# Reading a nanobody interface on a DUF721 protein

The starting design is a 125-residue nanobody that sits against a mostly helical face of a DUF721 domain-containing protein from the Bacteroidota/Chlorobiota group. Nothing here is measured: all structures and outcomes are computed predictions.

Target: MAKRTQRYKKVLQIDKILGDVVENIVDKKKSPLLRIEMAWNNALSSAIAKNCTPERFRRGVLTVKCTNSIWKSEMLFYKDELIERINKELGEELIKDIFFV

Starting nanobody: QVQLQESGGGLVQAGGSLRLSCAASGRSPIFLAMGWFRKAPGKEREFVAAIYMPGNITYYADSVKGRFAFSRDNAKNTVYLQMNSLKPEDTAVYYCVANDEELDDLFDENQYKYWGQGTQVTVSS

Co-folded model of the target and the binder:
């Protein structure tokens, strides 16, 4: 739910100099979905992030909710590239597939 | 750094056709819009055509409608401009443009963050 995601994002905006240590500790304690949401928002433009949002992650499959069928179709065109970009941002091959709804 | 690479320019006789291509090189973002502007000697740079990627919505300058056709390749971030019935007035350097955020006005050159180096199109009479 967006409420928890917003609080978590604010925690990660701590002082950049001291934040490296805090970010490493937080990263190790986060759920996979929260790590993916952060990577998604960091790796993609604000227009994409606004219209297509990670919603659930289970057994290597990320569910992404799109605002309409036009955005769903556009993101399907980029599915393999999205997997590659987000996994690279995560530093591991966590996502195996994306399901757009 | 993102670089847009135009190709397909050249010399053609009036009434002829050319097809311009534009592809991003390097690590490009996912573009939401791509387009073409042109600069002719003695004229200000002007809008030619653009595509808004979600929904494949195309836009054309009045001077090129019915003669130019914009299309998107199956390859990501690659577009084409088919230019038919070329006139000497179409002689210009054609610039590929792109943006990775939403645009208010696809006709406004200042809303495009990425620009190619340009390709010369010369139409002889």
């Amino acid at each position: 739910m967006a409420k928890r995601t917003q609080r978590y994002k604010k925690v990660l905006q701590i002082d950049k100099i001291l934040g490296d240590v805090v970010e490493n500790i937080v990263d190790k304690k986060k759920s996979p979905l929260l790590r993916i949401e952060m990577a998604w928002n960091n790796a993609l433009s604000s227009a994409i992030a606004k219209n297509c949002t990670p919603e659930r992650f289970r057994r290597g499959v990320l569910t992404v909710k799109c605002t309409n069928s036009i955005w769903k179709s556009e993101m399907l065109f980029y599915k393999d590239e999205l997997i590659e970009r987000i996994n690279k941002e995560l530093g591991e091959e966590l996502i195996k597939d994306i399901f757009f709804v | 750094q993102v670089q847009l690479q135009e190709s397909g320019g050249g010399l053609v006789q009036a009434g002829g056709s050319l097809r311009l291509s534009c592809a991003a090189s390097g690590r490009s973002p996912i573009f939401l819009a791509m387009g073409w502007f042109r600069k002719a000697p003695g004229k200000e740079r002007e809008f030619v055509a653009a595509i808004y990627m979600p929904g494949n919505i195309t836009y054309y300058a009045d001077s090129v409608k019915g003669r130019f056709a914009f299309s998107r390749d199956n390859a990501k971030n690659t577009v084409y401009l088919q230019m038919n019935s070329l006139k000497p007035e179409d002689t210009a350097v054609y610039y590929c443009v792109a943006n990775d955020e939403e645009l208010d006005d696809l006709f406004d050159e200042n809303q495009y963050k990425y620009w190619g180096q340009g390709t010369q199109v010369t139409v002889s009479s």

Numbering runs sequentially along each chain, without an antibody scheme.

In the binder's CDR1, Ile30 rests on target Ile48 and Tyr78, and Ser28 makes a backbone hydrogen bond to target Arg85. Binder Leu32 (CDR1) and Pro54 (CDR2) lie against target Trp71. From the framework, Arg72 forms a salt bridge with target Glu74, and Arg72, Lys76 and Asn77 all meet target Tyr78. CDR3 residues 100 to 102 run along target Ser45, Ser46 and Ala47.

Every change below is to the binder, made on the running best, which is initially this design.

## Trial 1: Ile30Gln/Tyr52Arg/Glu101Trp

Q: What is the predicted binding consequence of Ile30Gln/Tyr52Arg/Glu101Trp?

A: Greatly reduced binding, with no reliable pose. Gln30 puts a polar group where isoleucine meets target Ile48 and Tyr78. Trp101 lacks the carboxylate suited to hydrogen bonding with target Ser46 and Ala47, and Arg52 adds charge to CDR2 near target Trp71. Any of these could be responsible.

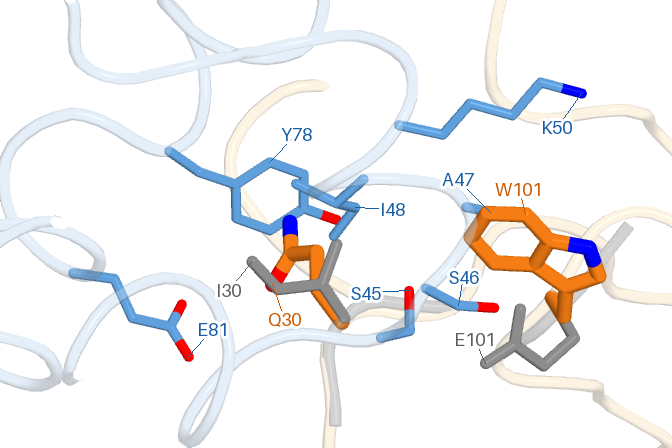
Glu101Trp and Ile30Gln on the earlier pose near target Ser46, Ile48 and Tyr78, with old side chains gray, new ones orange and target residues blue. In every panel, a dashed line is a polar contact in that particular model; the text goes by what most predictions agree on, which may be fewer bonds.

## Trial 2: Ile30Ser/Glu102Gln

Q: Which direction does predicted binding move with Ile30Ser/Glu102Gln?

A: Sharply downward, and the binder cannot be placed with confidence. Gln102 keeps glutamate's shape beside target Ala47, whereas Ser30 gives up most of a hydrophobic side chain, making it the likelier cause.

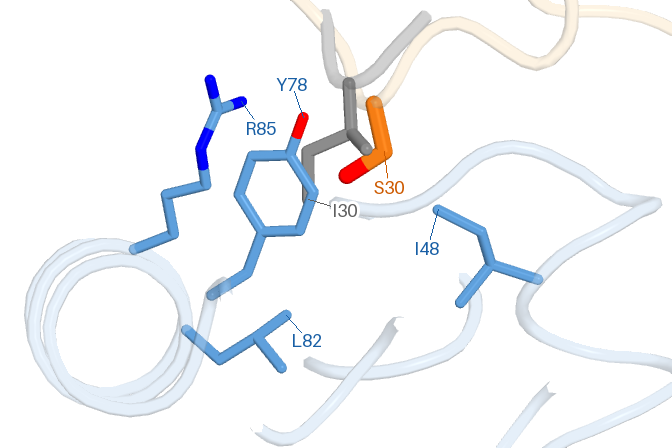
Ile30Ser on the earlier pose, with target Ile48, Tyr78, Leu82 and Arg85.

## Trial 3: Asp100Ala/Glu102Pro/Asp108Asn

Q: What does Asp100Ala/Glu102Pro/Asp108Asn do to predicted affinity?

A: It raises it, and this variant becomes the running best. Ala100 keeps the backbone hydrogen bond to target Ser45, Pro102 still rests on target Ala47, and position 108 has no lasting contact either way. Binder Leu32 gains target Ile48, while binder Lys76 leaves target Tyr78. Shedding three negative charges or stiffening CDR3 may help, but no change is isolated.

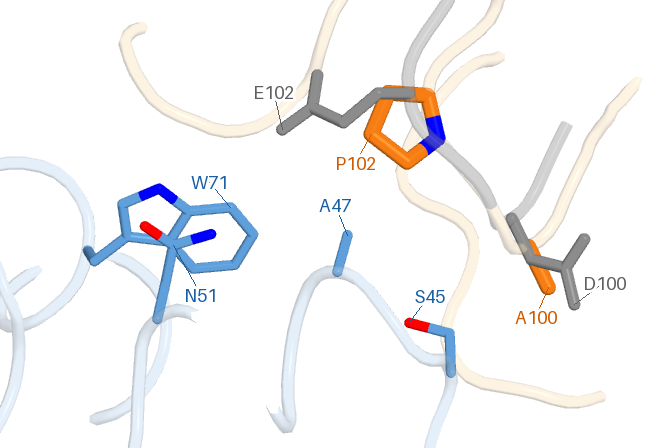
Glu102Pro and Asp100Ala beside target Ser45 and Ala47.

## Trial 4: Ser28Gly/Leu32His

Q: Is Ser28Gly/Leu32His predicted to outperform the running best?

A: No, it underperforms badly and has no dependable pose. Polar histidine may suit the hydrophobic spot between target Ile48 and Trp71 poorly. Glycine could still bond to target Arg85 through its backbone, but may loosen CDR1.

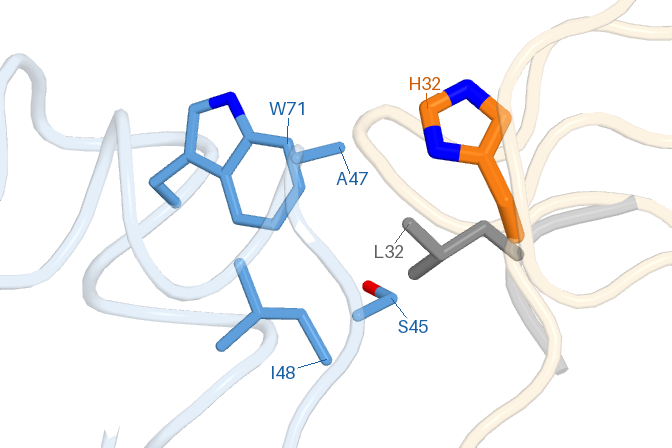
Leu32His on the earlier pose, with target Ile48 and Trp71.

## Trial 5: Pro54Tyr/Glu101Gln

Q: Where does Pro54Tyr/Glu101Gln stand against the running best in predicted binding?

A: Far behind, with its placement uncertain. Tyrosine is much bulkier than the proline lying on target Trp71. Glutamine is uncharged, which may weaken the hydrogen bonds to the Ser46 hydroxyl and the Ser46 and Ala47 backbone of the target.

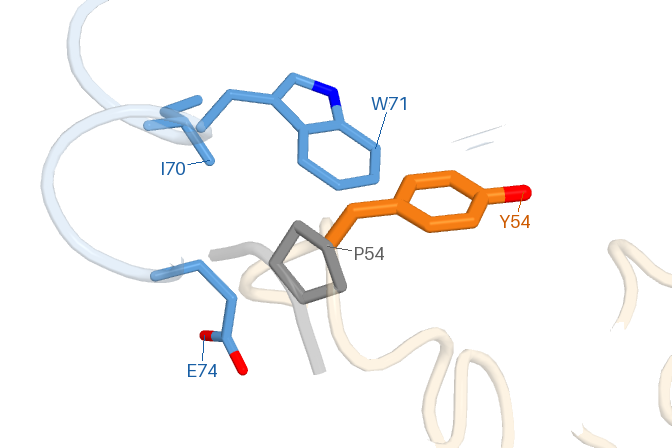
Pro54Tyr on the earlier pose, with target Ile70, Trp71 and Glu74.

## Trial 6: Phe31Met/Tyr52Ser/Gly55Arg

Q: How does Phe31Met/Tyr52Ser/Gly55Arg affect predicted binding?

A: It greatly reduces it, and no clear pose emerges. The original CDR1 and CDR2 residues only graze target Tyr78, Trp71 and Ile70, respectively, so contacts explain little. Two aromatic rings and a glycine may instead help shape the loops.

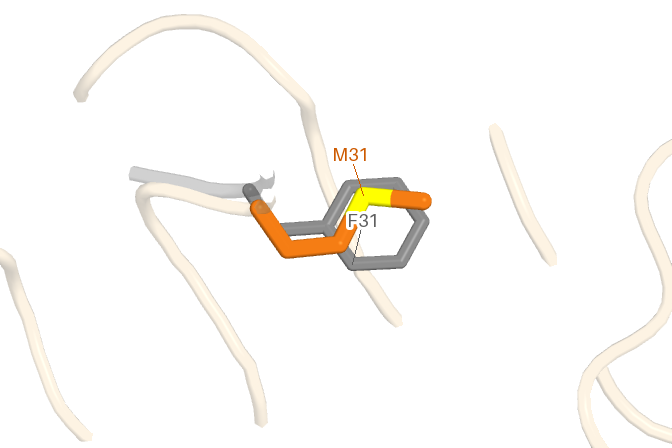
Phe31Met, with no target residue near enough to draw.

## Trial 7: Phe31Leu/Met53Lys/Ala100Asp

Q: Which way does predicted binding go with Phe31Leu/Met53Lys/Ala100Asp?

A: Steeply downward, without a trustworthy pose. Lys53 in CDR2 might seem a partner for target Glu74, which methionine only brushes, yet no benefit shows. Asp100 is compatible with a pose in the starting design, so suspicion falls more on Lys53 or on losing the ring at 31.

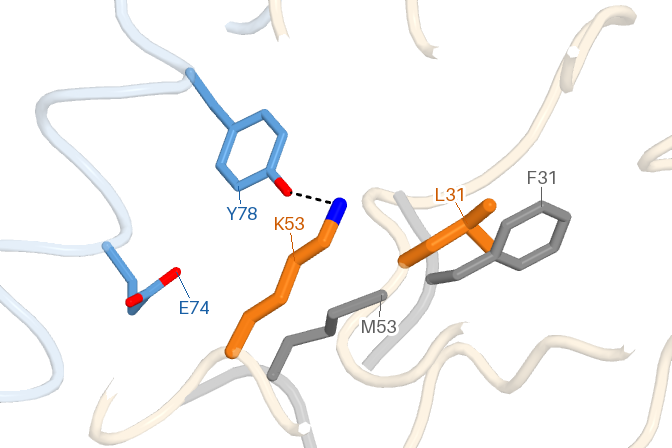
Met53Lys and Phe31Leu, with target Glu74 and Tyr78.

## Trial 8: Phe31Leu/Leu32Pro

Q: What does Phe31Leu/Leu32Pro do to expected affinity?

A: It reduces it greatly, leaving the pose unresolved. Proline lacks leucine's reach toward target Ile48 and Trp71 and may distort CDR1. The accompanying loss of Phe31, which skims target Tyr78, could also contribute.

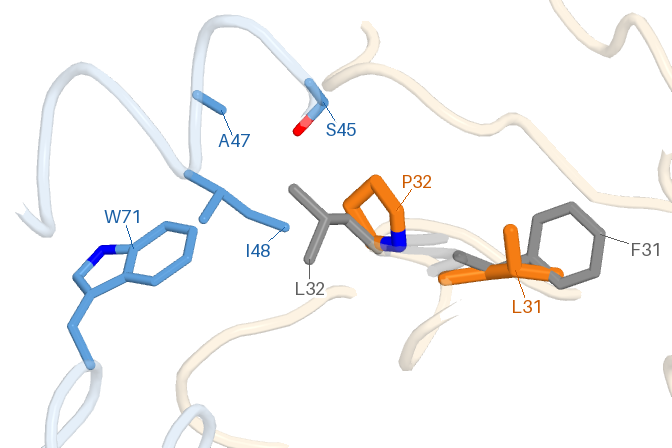
Leu32Pro and Phe31Leu on the earlier pose, with target Ile48 and Trp71.

## Trial 9: Met53Leu/Pro54Val

Q: Does Met53Leu/Pro54Val outperform the running best in predicted binding?

A: No, it falls far short, with no convincing placement. Both new residues are hydrophobic, so that property alone seems insufficient. Proline's ring may matter both for fitting against target Trp71 and for holding the CDR2 turn.

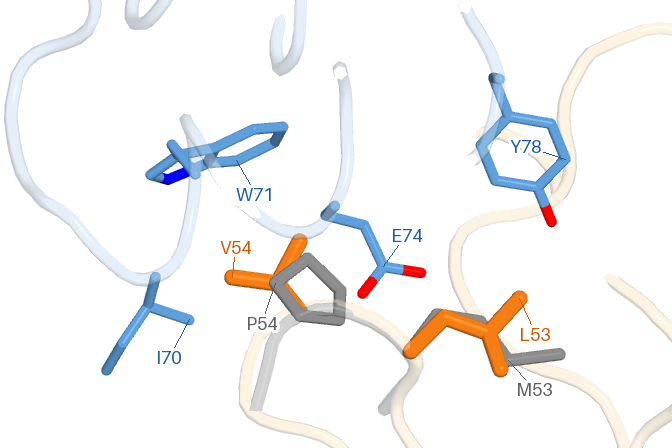
Pro54Val and Met53Leu, with target Trp71, Glu74 and Tyr78.

## Trial 10: Ser28Thr/Leu106Tyr

Q: Where does Ser28Thr/Leu106Tyr stand in predicted binding?

A: Ahead, and it becomes the running best. Thr28 keeps the backbone hydrogen bond to target Arg85. Position 106 in CDR3 makes no persistent contact as either residue, and binder Ala100 loses its bond to target Ser45. These contacts do not explain the gain, which may come from steadier loops.

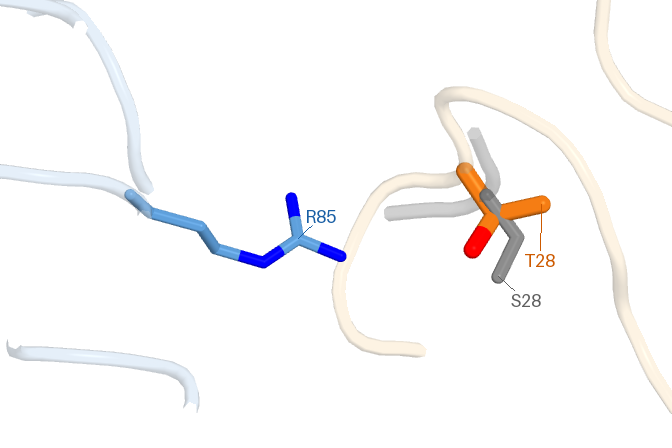
Ser28Thr beside target Arg85.

## Trial 11: Pro29Ile/Met53Leu

Q: What is the expected binding consequence of Pro29Ile/Met53Leu?

A: Reduced binding. Ile29 loses proline's light touch on target Arg85 and may make CDR1 more flexible. Leu53 still grazes target Glu74 and now also Tyr78, and binder Ala100 regains its bond to target Ser45. Since Leu53 allows a pose here, Pro54Val looks the likelier problem in trial 9.

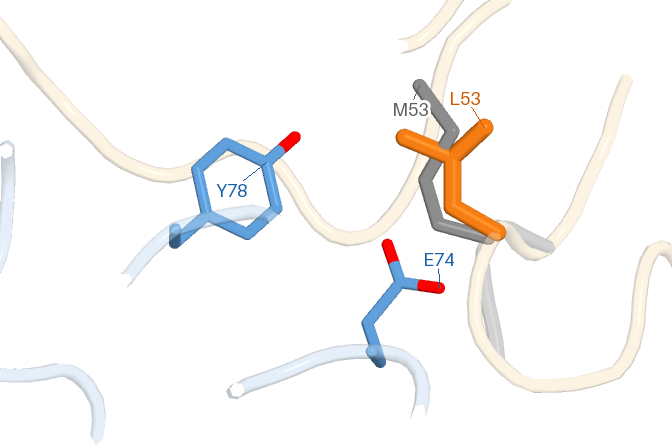
Met53Leu beside target Glu74 and Tyr78.

## Trial 12: Pro29Ile/Leu32Pro/Pro102Leu

Q: Which direction does modelled binding take with Pro29Ile/Leu32Pro/Pro102Leu?

A: Far downward, with no settled pose. Ile29 allows one in trial 11, which points toward the other changes. Pro32 again removes the leucine bridging target Ile48 and Trp71, and Leu102 replaces the rigid ring on target Ala47.

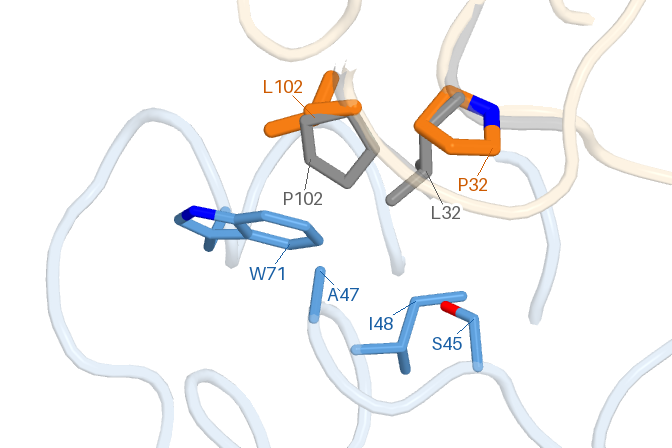
Leu32Pro and Pro102Leu on the earlier pose, with target Ala47, Ile48 and Trp71.

## Trial 13: Ile30Trp/Leu32Tyr

Q: What does Ile30Trp/Leu32Tyr do to computed affinity?

A: It reduces it sharply, and the pose becomes unreliable. In the running best, Ile30 nestles among target Ile48, Tyr78, Leu82 and Arg85, and Leu32 shares Ile48. Two large rings probably overfill this space.

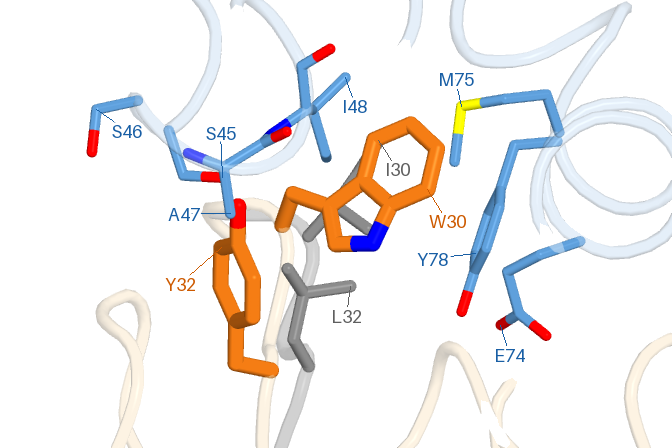
Ile30Trp and Leu32Tyr on the earlier pose, with target Ile48 and Tyr78.

## Trial 14: Ile30Tyr/Phe31Leu/Leu32Phe

Q: Is Ile30Tyr/Phe31Leu/Leu32Phe expected to outperform the running best?

A: No, it greatly underperforms and yields no credible pose. Aromatic rings again replace both aliphatic side chains on target Ile48, suggesting that shape matters as well as hydrophobicity, though Leu31 may share the blame.

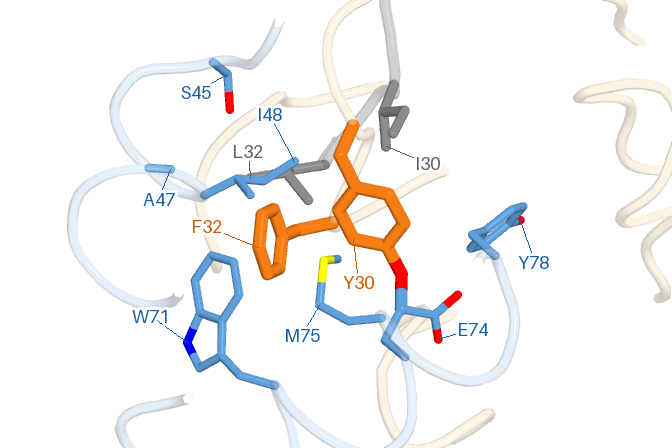
Ile30Tyr and Leu32Phe, with target Ile48, Trp71 and Tyr78.

## Trial 15: Leu32Ile/Met53Phe

Q: Where does Leu32Ile/Met53Phe stand relative to the running best in predicted binding?

A: Behind it. Ile32 keeps target Trp71 but loses Ile48, perhaps because it branches closer to the backbone. Phe53 only skims target Glu74 and Tyr78. Binder Arg72 and Ala100 regain hydrogen bonds to target Tyr78 and Ser45, while binder Glu101 stops resting on Ser45. Extra hydrogen bonds do not ensure a better design.

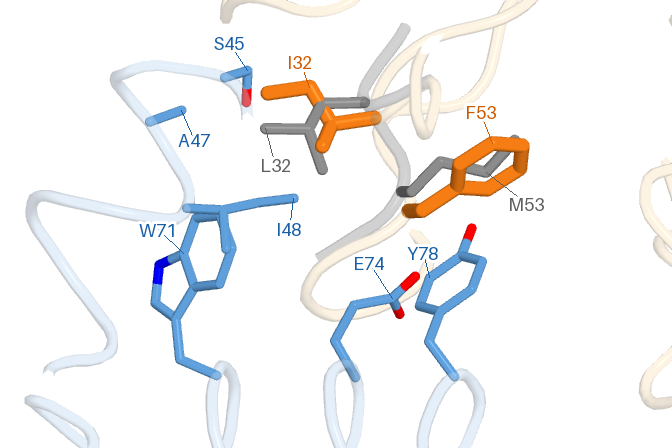
Leu32Ile and Met53Phe, with target Ile48, Trp71, Glu74 and Tyr78.

## Trial 16: Ile30Ser/Pro54Gln

Q: What is the predicted effect of Ile30Ser/Pro54Gln on binding?

A: Greatly reduced binding, with no secure placement. Small, polar serine probably leaves a gap by target Ile48, Tyr78 and Leu82, while flexible glutamine replaces the proline lying against target Trp71 and Glu74.

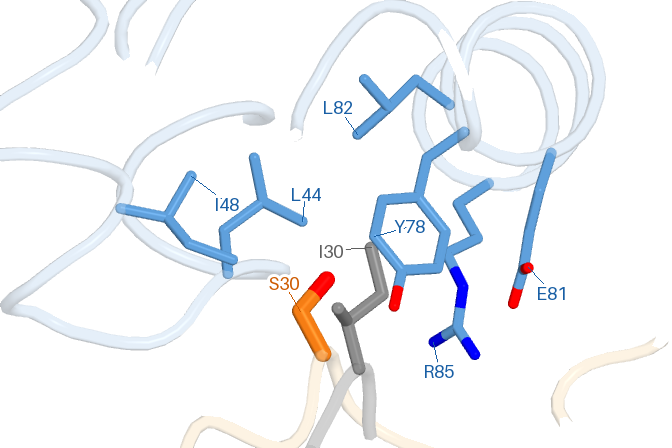
Ile30Ser on the earlier pose, with target Ile48, Tyr78, Leu82 and Arg85.

## The overall best design

The best design comes from trial 10 and carries Ser28Thr/Asp100Ala/Glu102Pro/Leu106Tyr/Asp108Asn. It is predicted to bind far better than the start, with moderate confidence in its interface.

Final nanobody: QVQLQESGGGLVQAGGSLRLSCAASGRTPIFLAMGWFRKAPGKEREFVAAIYMPGNITYYADSVKGRFAFSRDNAKNTVYLQMNSLKPEDTAVYYCVANAEPLDDYFNENQYKYWGQGTQVTVSS

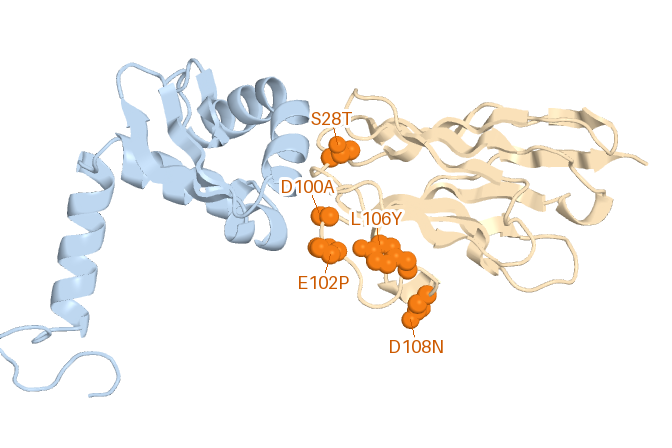
The final complex, with the target pale blue, the binder pale orange and side chains differing from the start as orange spheres.

## What this target wants

The predictions favor medium-sized aliphatic side chains in CDR1: Ile30 against target Ile48, Tyr78 and Leu82, and Leu32 bridging target Ile48 and Trp71. They also favor compact Pro54 on target Trp71, and Glu101 hydrogen bonding to target Ser46 and Ala47.

Around this core, binder Thr28 bonds through its backbone to target Arg85, and binder Pro102 rests on target Ala47. Framework Arg72 pairs with target Glu74, and framework Lys76 lies against target Glu81, though neither is varied. Binder Arg27 remains near the like charge of target Lys88, also untested.

Because changes always come in groups, each preference is an inference. The predictions favor a less acidic CDR3 that keeps Glu101. They disfavor polar or aromatic residues at binder positions 30 and 32, proline at 32, and replacing Pro54 or Glu101. Even lightly touching Pro29, Phe31, Tyr52 and Met53 seem best kept, since every variant altering them is predicted to bind worse.